The target was a flavin-nucleotide-binding protein from Actinomycetota.

Target sequence: MSDQPRAGRRARRTDVRRLPELQVHDVATLHAILDEALHASVGIQVDDQPFVLPMACARDGDHLLLHGSTGSRLMRALASGAAVCVSVTHLDGLVYARSAFESSMRYRSATVLGTATEVPAPDRLRALEVLTEHLLPGRWAELRTPLPKELAATSVLRVPLDEWSVKVSTGFSEDPDEDLHQRVWAGVVPLRTVLDAPVDAPDLDPGLPAPAHVRERRLPG

Starting minibinder sequence: MSFADALNDAFDRALASGELTESEREQLEEYQEALQESREQLGEEEFKEFVTAAAADLARKAGSDLTEDDLANMPHEELGATFVKFAIVQIR

Backbone model:
């Protein structure tokens, strides 16, 4: 009987060991977490030193695309097939318990383990379009086609969504009975990310308003 | 004739045409140099695919009905000339 990979190949190294009741095995939840994210934290080890790099991200089917400005040494390590850990976390609330120990946060977190590889040059333009449309929906059609020198200087990485874990924490504090009569407030303060009104570039020609896809954009949450 | 040669010939003809301003000539020369560097790093098939994708995006933004499939099926000389034509449209 062959072992077939499940969501998060080598599931044991992606299993949530602390508070396993918070682990979610549903790939649709993984996709939602990744699709709501504009950036990810990417962990890599070079010469026995861990680094964590912020990178723009966009899911493209069964892969996560990554792009960022990083030094050529770290970018070469990523592009050469380095093992990575990709982390995305959405903080949804602050949980005020009756003790410091039970106080926590509401969150949705995804961890993806795998190998980063560079998107081949023939596919680079399409990958850049996916990233651009994820970050700035509706924008690609308004922009000129990237110049050949810009494409040559662009590196897009991808990581397959084969090994992953999702942890979701919701609800209120779970205070022990001896703390319930403490006269201290307990509850949740929700967190959300919002977009403010657009700010024109200082070199913008007068009379060019932000387009509707900018002005009317809202983030989930 | 390889696609890379056909593309370089199309650039050379446009640069020699006398129909470009100095600024347009400089920008088109930068296009050509960048593509020559890409050719050095890619096999011929990968290079043609790379340029074809860029040509399709250029064409779409110029309002052309040419698809990526239309472009991929062109003879090398025609694809090269088409790419340079749309690159000039973008520059202007």
């Amino acid at each position: 009987m062959s072992d077939q990979p499940r969501a998060g190949r080598r599931a044991r190294r992606t299993d949530v060991r602390r508070l396993p009741e918070l682990q979610v095995h549903d790939v649709a939840t993984l996709h939602a977490i990744l699709d709501e994210a504009l950036h990810a934290s990417v962990g890599i080890q070079v010469d026995d030193q861990p680094f964590v790099l912020p990178m723009a991200c966009a899911r493209d089917g069964d892969h996560l695309l990554l792009h960022g400005s990083t030094g050529s040494r770290l970018m070469r390590a990523l592009a050469s097939g380095a093992a990575v850990c990709v982390s995305v976390t959405h903080l949804d609330g602050l949980v005020y318990a009756r003790s410091a120990f039970e106080s926590s946060m509401r969150y949705r977190s995804a961890t993806v383990l795998g190998t980063a590889t560079e998107v081949p040059a023939p596919d680079r333009l399409r990958a850049l379009e996916v990233l651009t449309e994820h970050l700035l929906p509706g924008r690609w059609a308004e922009l000129r086609t990237p110049l050949p020198k810009e494409l040559a200087a662009t590196s897009v990485l991808r990581v397959p969504l084969d090994e992953w874990s999702v942890k979701v924490s919701t609800g209120f504090s779970e205070d022990p009975d001896e703390d319930l009569h403490q006269r201290v407030w307990a509850g949740v303060v929700p967190l959300r990310t919002v977009l403010d009104a657009p700010v024109d570039a200082p070199d913008l020609d007068p009379g060019l308003p932000a387009p509707a896809h900018v002005r009317e954009r809202r983030l989930p949450g | 004739m390889s696609f890379a040669d056909a593309l370089n010939d199309a650039f050379d003809r446009a640069l020699a045409s006398g129909e470009l301003t100095e600024s347009e000539r400089e920008q088109l020369e930068e296009y050509q140099e960048a593509l020559q560097e890409s050719r050095e790093q890619l096999g011929e098939e990968e290079f043609k695919e790379f340029v074809t994708a860029a040509a399709a995006d250029l064409a779409r933004k110029a309002g052309s009905d040419l698809t990526e499939d239309d472009l991929a099926n062109m003879p090398h000389e025609e694809l090269g000339a088409t790419f340079v034509k749309f690159a000039i449209v973008q520059i202007r």

All structures and outcomes described here were predicted by a model, and none was measured in an experiment.

## Variant 1: Glu49Leu

With Glu49Leu, in helix 3 of the binder, computed binding went up sharply over the starting design. Both side chains lay against target Pro122, whose nonpolar ring probably suited leucine better than a carboxylate, which is costly to shield from water. This variant became the reference, the best design so far and the basis for further edits.

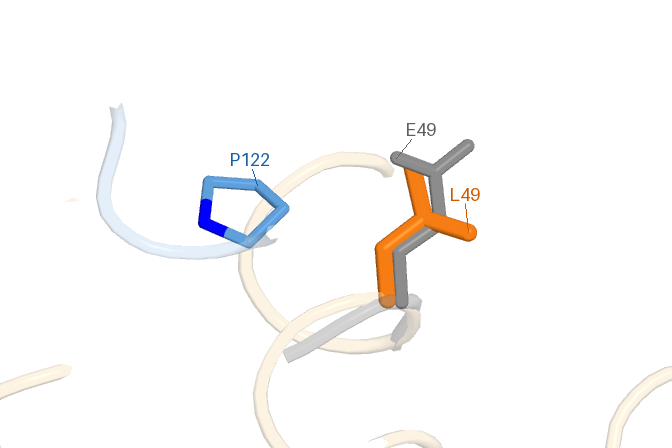
Glu49Leu beside target Pro122, with the old side chain in gray, the new one in orange and the target in blue. These views use one predicted model apiece and draw its polar contacts as dashes; the text follows the consensus of the predictions, so the two can differ.

## Variant 2: Phe50Tyr

Phe50Tyr, also in helix 3, was computed to be strongly unfavorable. Phenylalanine touched target Ala121 and Leu151, whereas tyrosine met Pro148 and Leu151. Binder Glu30 lost its salt bridge to target Lys149, and binder Ala34 and Leu42 parted from Lys149 and Ala121, respectively. Accommodating the hydroxyl may have shifted the binder, and the edit was dropped.

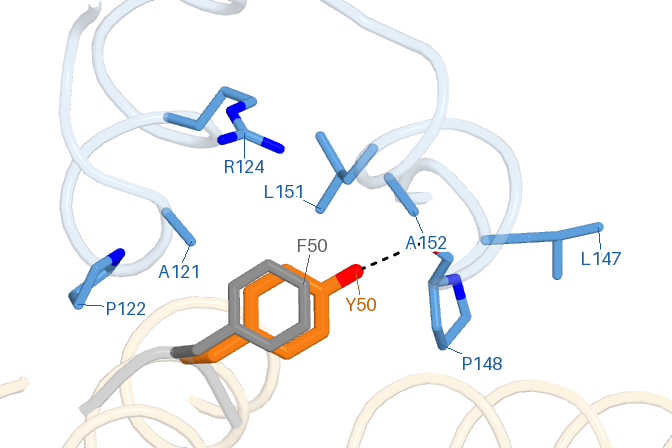
Phe50Tyr among target residues including Ala121, Pro148 and Leu151.

## Variant 3: Leu49Ile

The Leu49Ile variant was expected to be a much weaker binder than the reference. Isoleucine still met target Pro122, binder Phe50 gained contact with that proline, and binder Gln90 gained a hydrogen bond to target Thr145. These contacts did not explain the decline, although isoleucine's branching near the backbone generally suits a helix less well. Leu49 stayed.

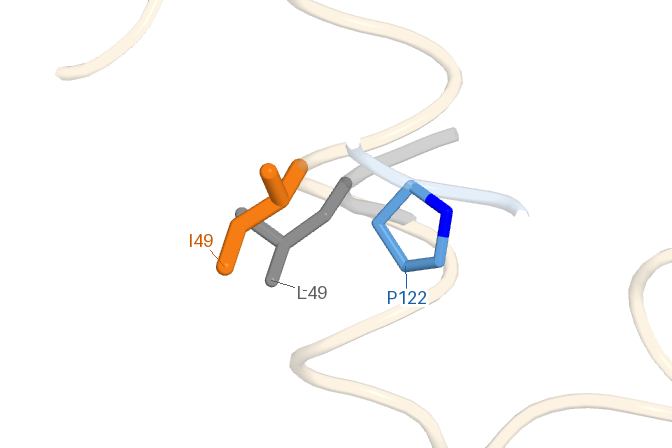
Leu49Ile next to target Pro122.

## Variant 4: Lys61Leu

Lys61Leu, in helix 3, left the design far less likely to bind, by the model. Lysine had rested against target Trp140 and Leu143 and formed hydrogen bonds to their backbone. A leucine side chain cannot donate such bonds, which may be why the variant could not be placed reliably on the target. The reference kept Lys61.

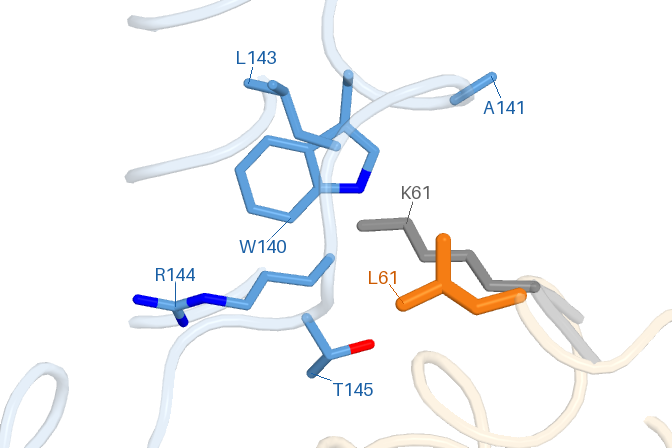
Lys61Leu laid onto the reference pose, near target Trp140, Ala141 and Leu143.

## Variant 5: Tyr31Phe

The modelled interface deteriorated markedly with Tyr31Phe in helix 2, and tyrosine was retained. Either ring lay against target Leu147 and Pro148, so the contacts offered no explanation. The hydroxyl appeared to matter even though it had no identified hydrogen-bond partner on the target.

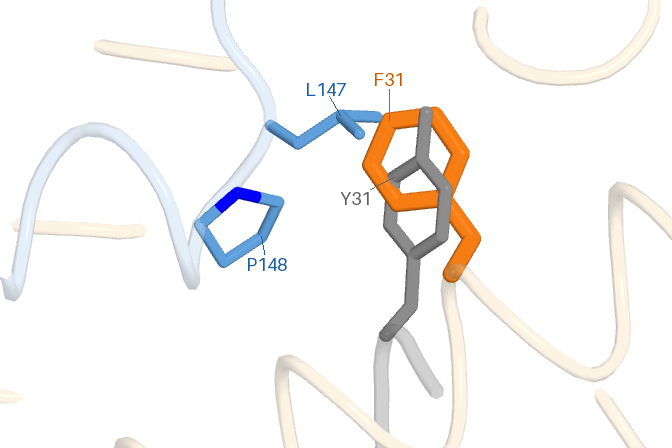
Tyr31Phe beside target Leu147 and Pro148.

## Variant 6: Gln90Met

Computed binding went down steeply with Gln90Met in helix 5. Glutamine had contacted target Arg144 and Thr145 and formed a hydrogen bond to the Thr145 backbone. Methionine offers similar reach without the amide, and the variant had no dependable binding geometry, suggesting that the polar group was important. The edit was set aside.

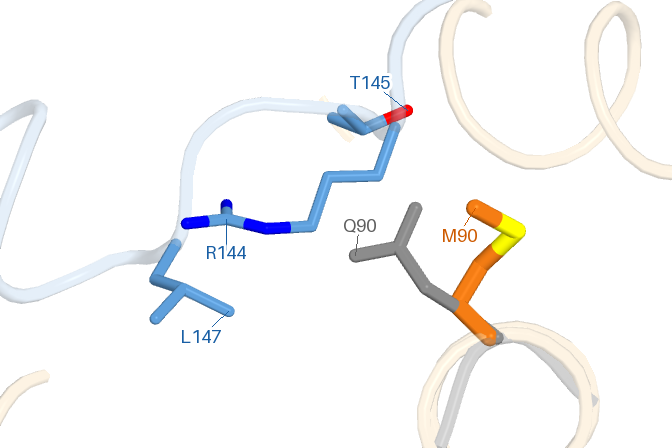
Gln90Met superimposed on the reference pose, with target Arg144, Thr145 and Leu147.

## Variant 7: Gln90Thr

Gln90Thr was also computed to be highly unfavorable, and the binder's placement was again uncertain. Threonine can form hydrogen bonds, but it was probably too short to reach the backbone of target Thr145. Together, the two substitutions suggested a need for both length and polarity, and Gln90 remained.

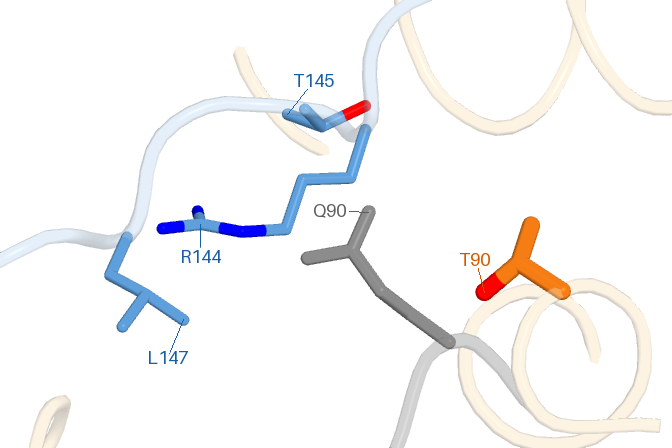
Gln90Thr near target Arg144, Thr145 and Leu147.

## Variant 8: Asp57Lys

Asp57Lys reversed a charge in helix 3 and was expected to give a far weaker binder. Aspartate had touched target Leu125, Trp140 and Thr145, with hydrogen bonds to the latter two. It also sat near the like-charged target Glu129, which lysine might have complemented, yet no convincing complex emerged. The hydrogen bonds and compact fit plausibly outweighed the repulsion, and Asp57 was kept.

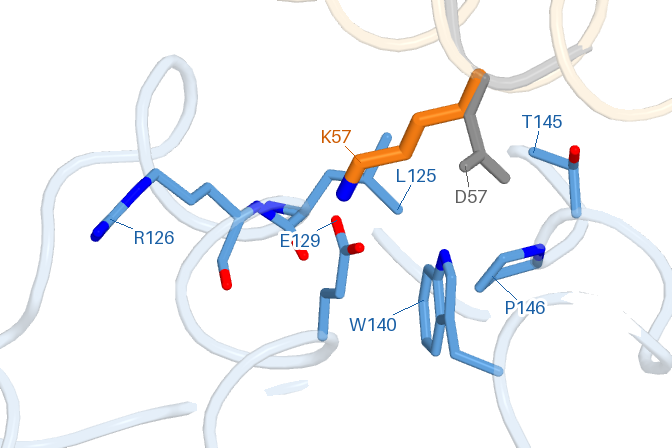
Asp57Lys laid onto the reference pose, with target Leu125, Glu129, Trp140 and Thr145.

## Variant 9: Leu58Ile

By the model, Leu58Ile in helix 3 made binding much less likely. Leucine had leaned against target Thr145 while its own backbone formed a hydrogen bond to that residue. With isoleucine, the binder had no trustworthy position, perhaps because branching near the backbone disturbed this close approach. The reference was unchanged.

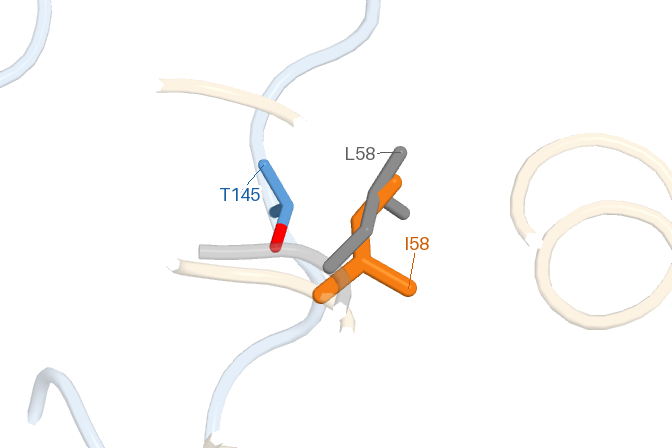
Leu58Ile beside target Thr145.

## Variant 10: Glu46Lys

With Glu46Lys in helix 3, the modelled interface deteriorated greatly, and the edit was discarded. Glutamate had rested on target Pro122, whereas lysine made no lasting contact with the target. Either the lost contact or the reversed charge could have contributed.

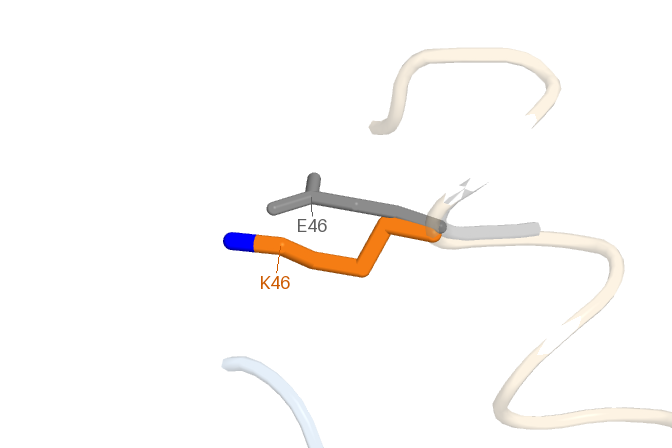
Glu46Lys with the old binder laid onto the new pose and no target residue close enough to be drawn.

## Variant 11: Ala54Val

Computed binding went up with Ala54Val in helix 3. Alanine only grazed target Leu125 and Thr145, and valine kept these light contacts while also brushing Leu151. Its extra methyl groups probably filled a little spare room beside the two leucines. This variant, carrying Leu49 and Val54, became the reference.

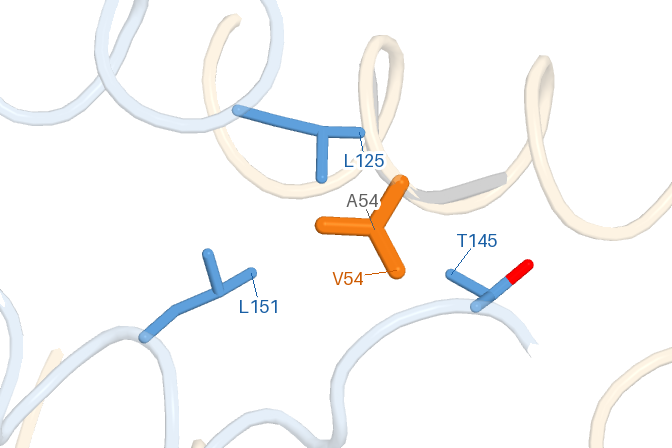
Ala54Val among target Leu125, Thr145 and Leu151.

## Variant 12: Asp57Ala

Asp57Ala was computed to be very unfavorable and was not kept. Alanine removed the charge near target Glu129, but also the carboxylate available for hydrogen bonds to Trp140 and Thr145. As with lysine, the bound arrangement was unresolved, supporting the inference that aspartate contributed more than it cost.

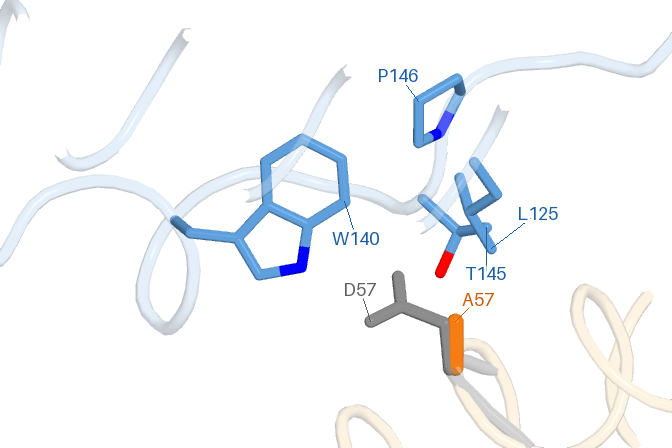
Asp57Ala overlaid on the reference pose, near target Leu125, Trp140 and Thr145.

## Variant 13: Phe50Arg

The Phe50Arg variant was expected to bind much more weakly, so the reference stood. Arginine kept contact with target Leu151 but lost Ala121 and brought a positive charge close to target Arg124. Binder Asp57 also lost contact with target Leu125, although binder Gln90 gained a hydrogen bond to target Thr145. Repulsion and the loss of the aromatic ring were likely causes.

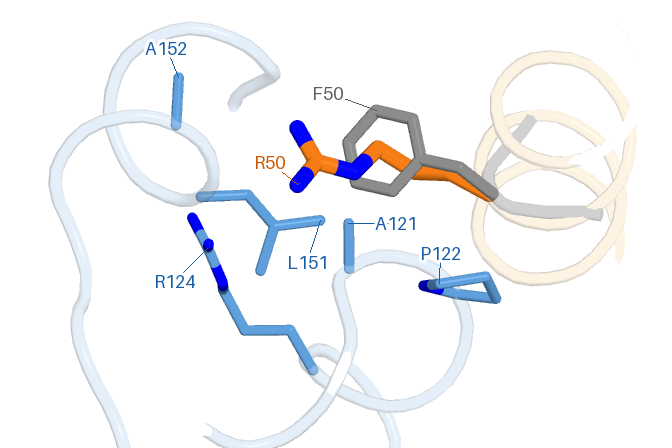
Phe50Arg with target Ala121, Arg124 and Leu151.

## Variant 14: Glu46Asp

Glu46Asp left computed binding about the same, and the reference retained glutamate. The shorter acid still reached target Pro122. Set beside the lysine variant, this suggested that charge mattered more here than exact length.

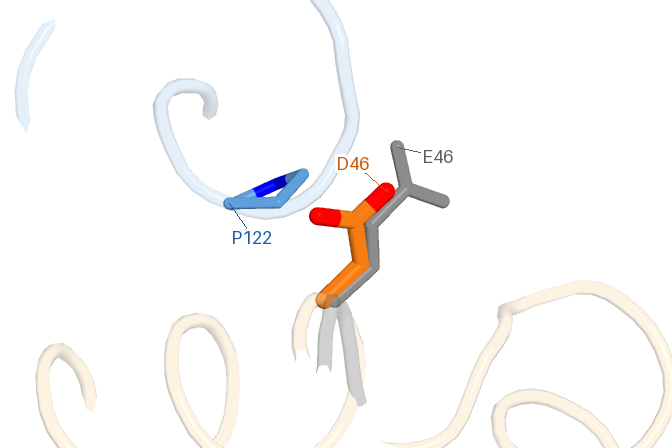
Glu46Asp next to target Pro122.

## Variant 15: Asp57Gln

The modelled interface deteriorated with Asp57Gln, though less than with lysine or alanine. Glutamine preserved the contacts with target Leu125, Trp140 and Thr145, but not aspartate's hydrogen bonds. Binder Leu58 lost its backbone bond to Thr145, and binder Lys61 lost its hold on Trp140. New hydrogen bonds from binder Lys61 to the backbone of target Ala141 and from binder Gln90 to Thr145 apparently did not compensate, and aspartate stayed.

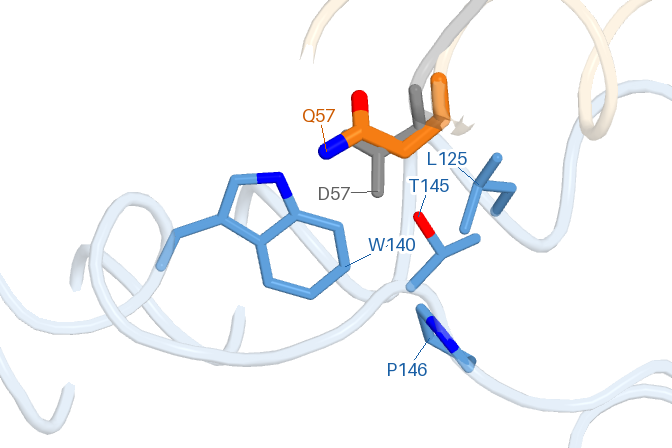
Asp57Gln among target Leu125, Trp140 and Thr145.

## Variant 16: Phe50Tyr

Phe50Tyr, now made alongside Val54, was computed to be favorable and was carried forward. Tyrosine kept phenylalanine's contacts with target Ala121 and Leu151, without the losses seen in variant 2. The two tyrosine variants differed only at binder position 54, so the edit's effect depended on that neighbor. Valine, about one helical turn away, may have steadied the ring, although the contacts did not show what the hydroxyl added.

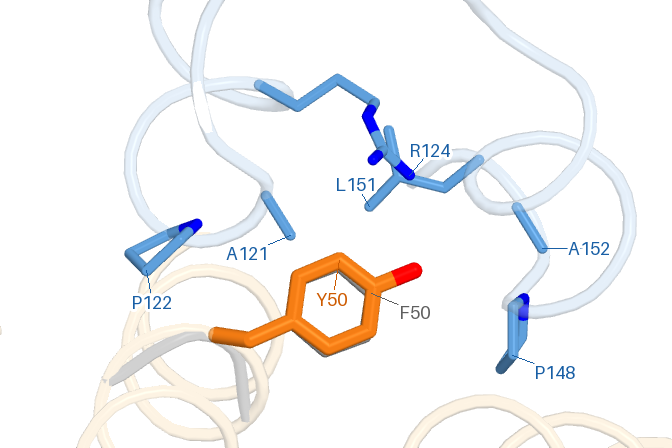
Phe50Tyr with target Ala121, Arg124, Pro148 and Leu151.

## The resulting design

The best design combined Glu49Leu, Phe50Tyr and Ala54Val. It was expected to be a far stronger binder than the start, and its interface was predicted with confidence.

Final sequence: MSFADALNDAFDRALASGELTESEREQLEEYQEALQESREQLGEEEFKLYVTAVAADLARKAGSDLTEDDLANMPHEELGATFVKFAIVQIR

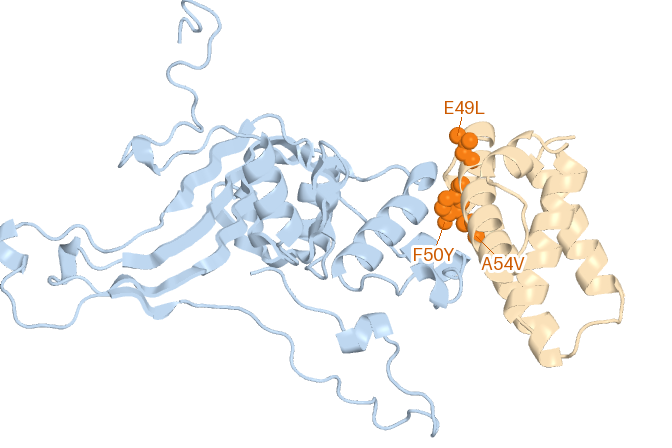
The whole final complex, with the target in pale blue, the binder in pale orange and the side chains of Leu49, Tyr50 and Val54 as orange spheres.

The predictions favored a binder whose helix 3 joined nonpolar fit to well-placed hydrogen bonds. Against target Pro122, they preferred leucine at binder position 49 and either acid at 46. Near target Ala121 and Leu151, they preferred an aromatic ring at 50, with tyrosine ahead of phenylalanine only when valine occupied 54.

Along target Trp140 to Thr145, the model favored the binder's short carboxylate at Asp57, leucine at 58, the amine of Lys61 and the long-reaching amide of Gln90. In helix 2, it favored Tyr31 against target Leu147 and Pro148. Binder Glu30, Ala34, Leu35 and Leu42 also contacted the target but were never varied.

The predictions argued against positive charge at binder positions 46, 50 and 57, and against removing the polar groups at 31, 57, 61 and 90. They also disfavored isoleucine at 49 and 58, where side-chain shape appeared to matter as well as hydrophobicity.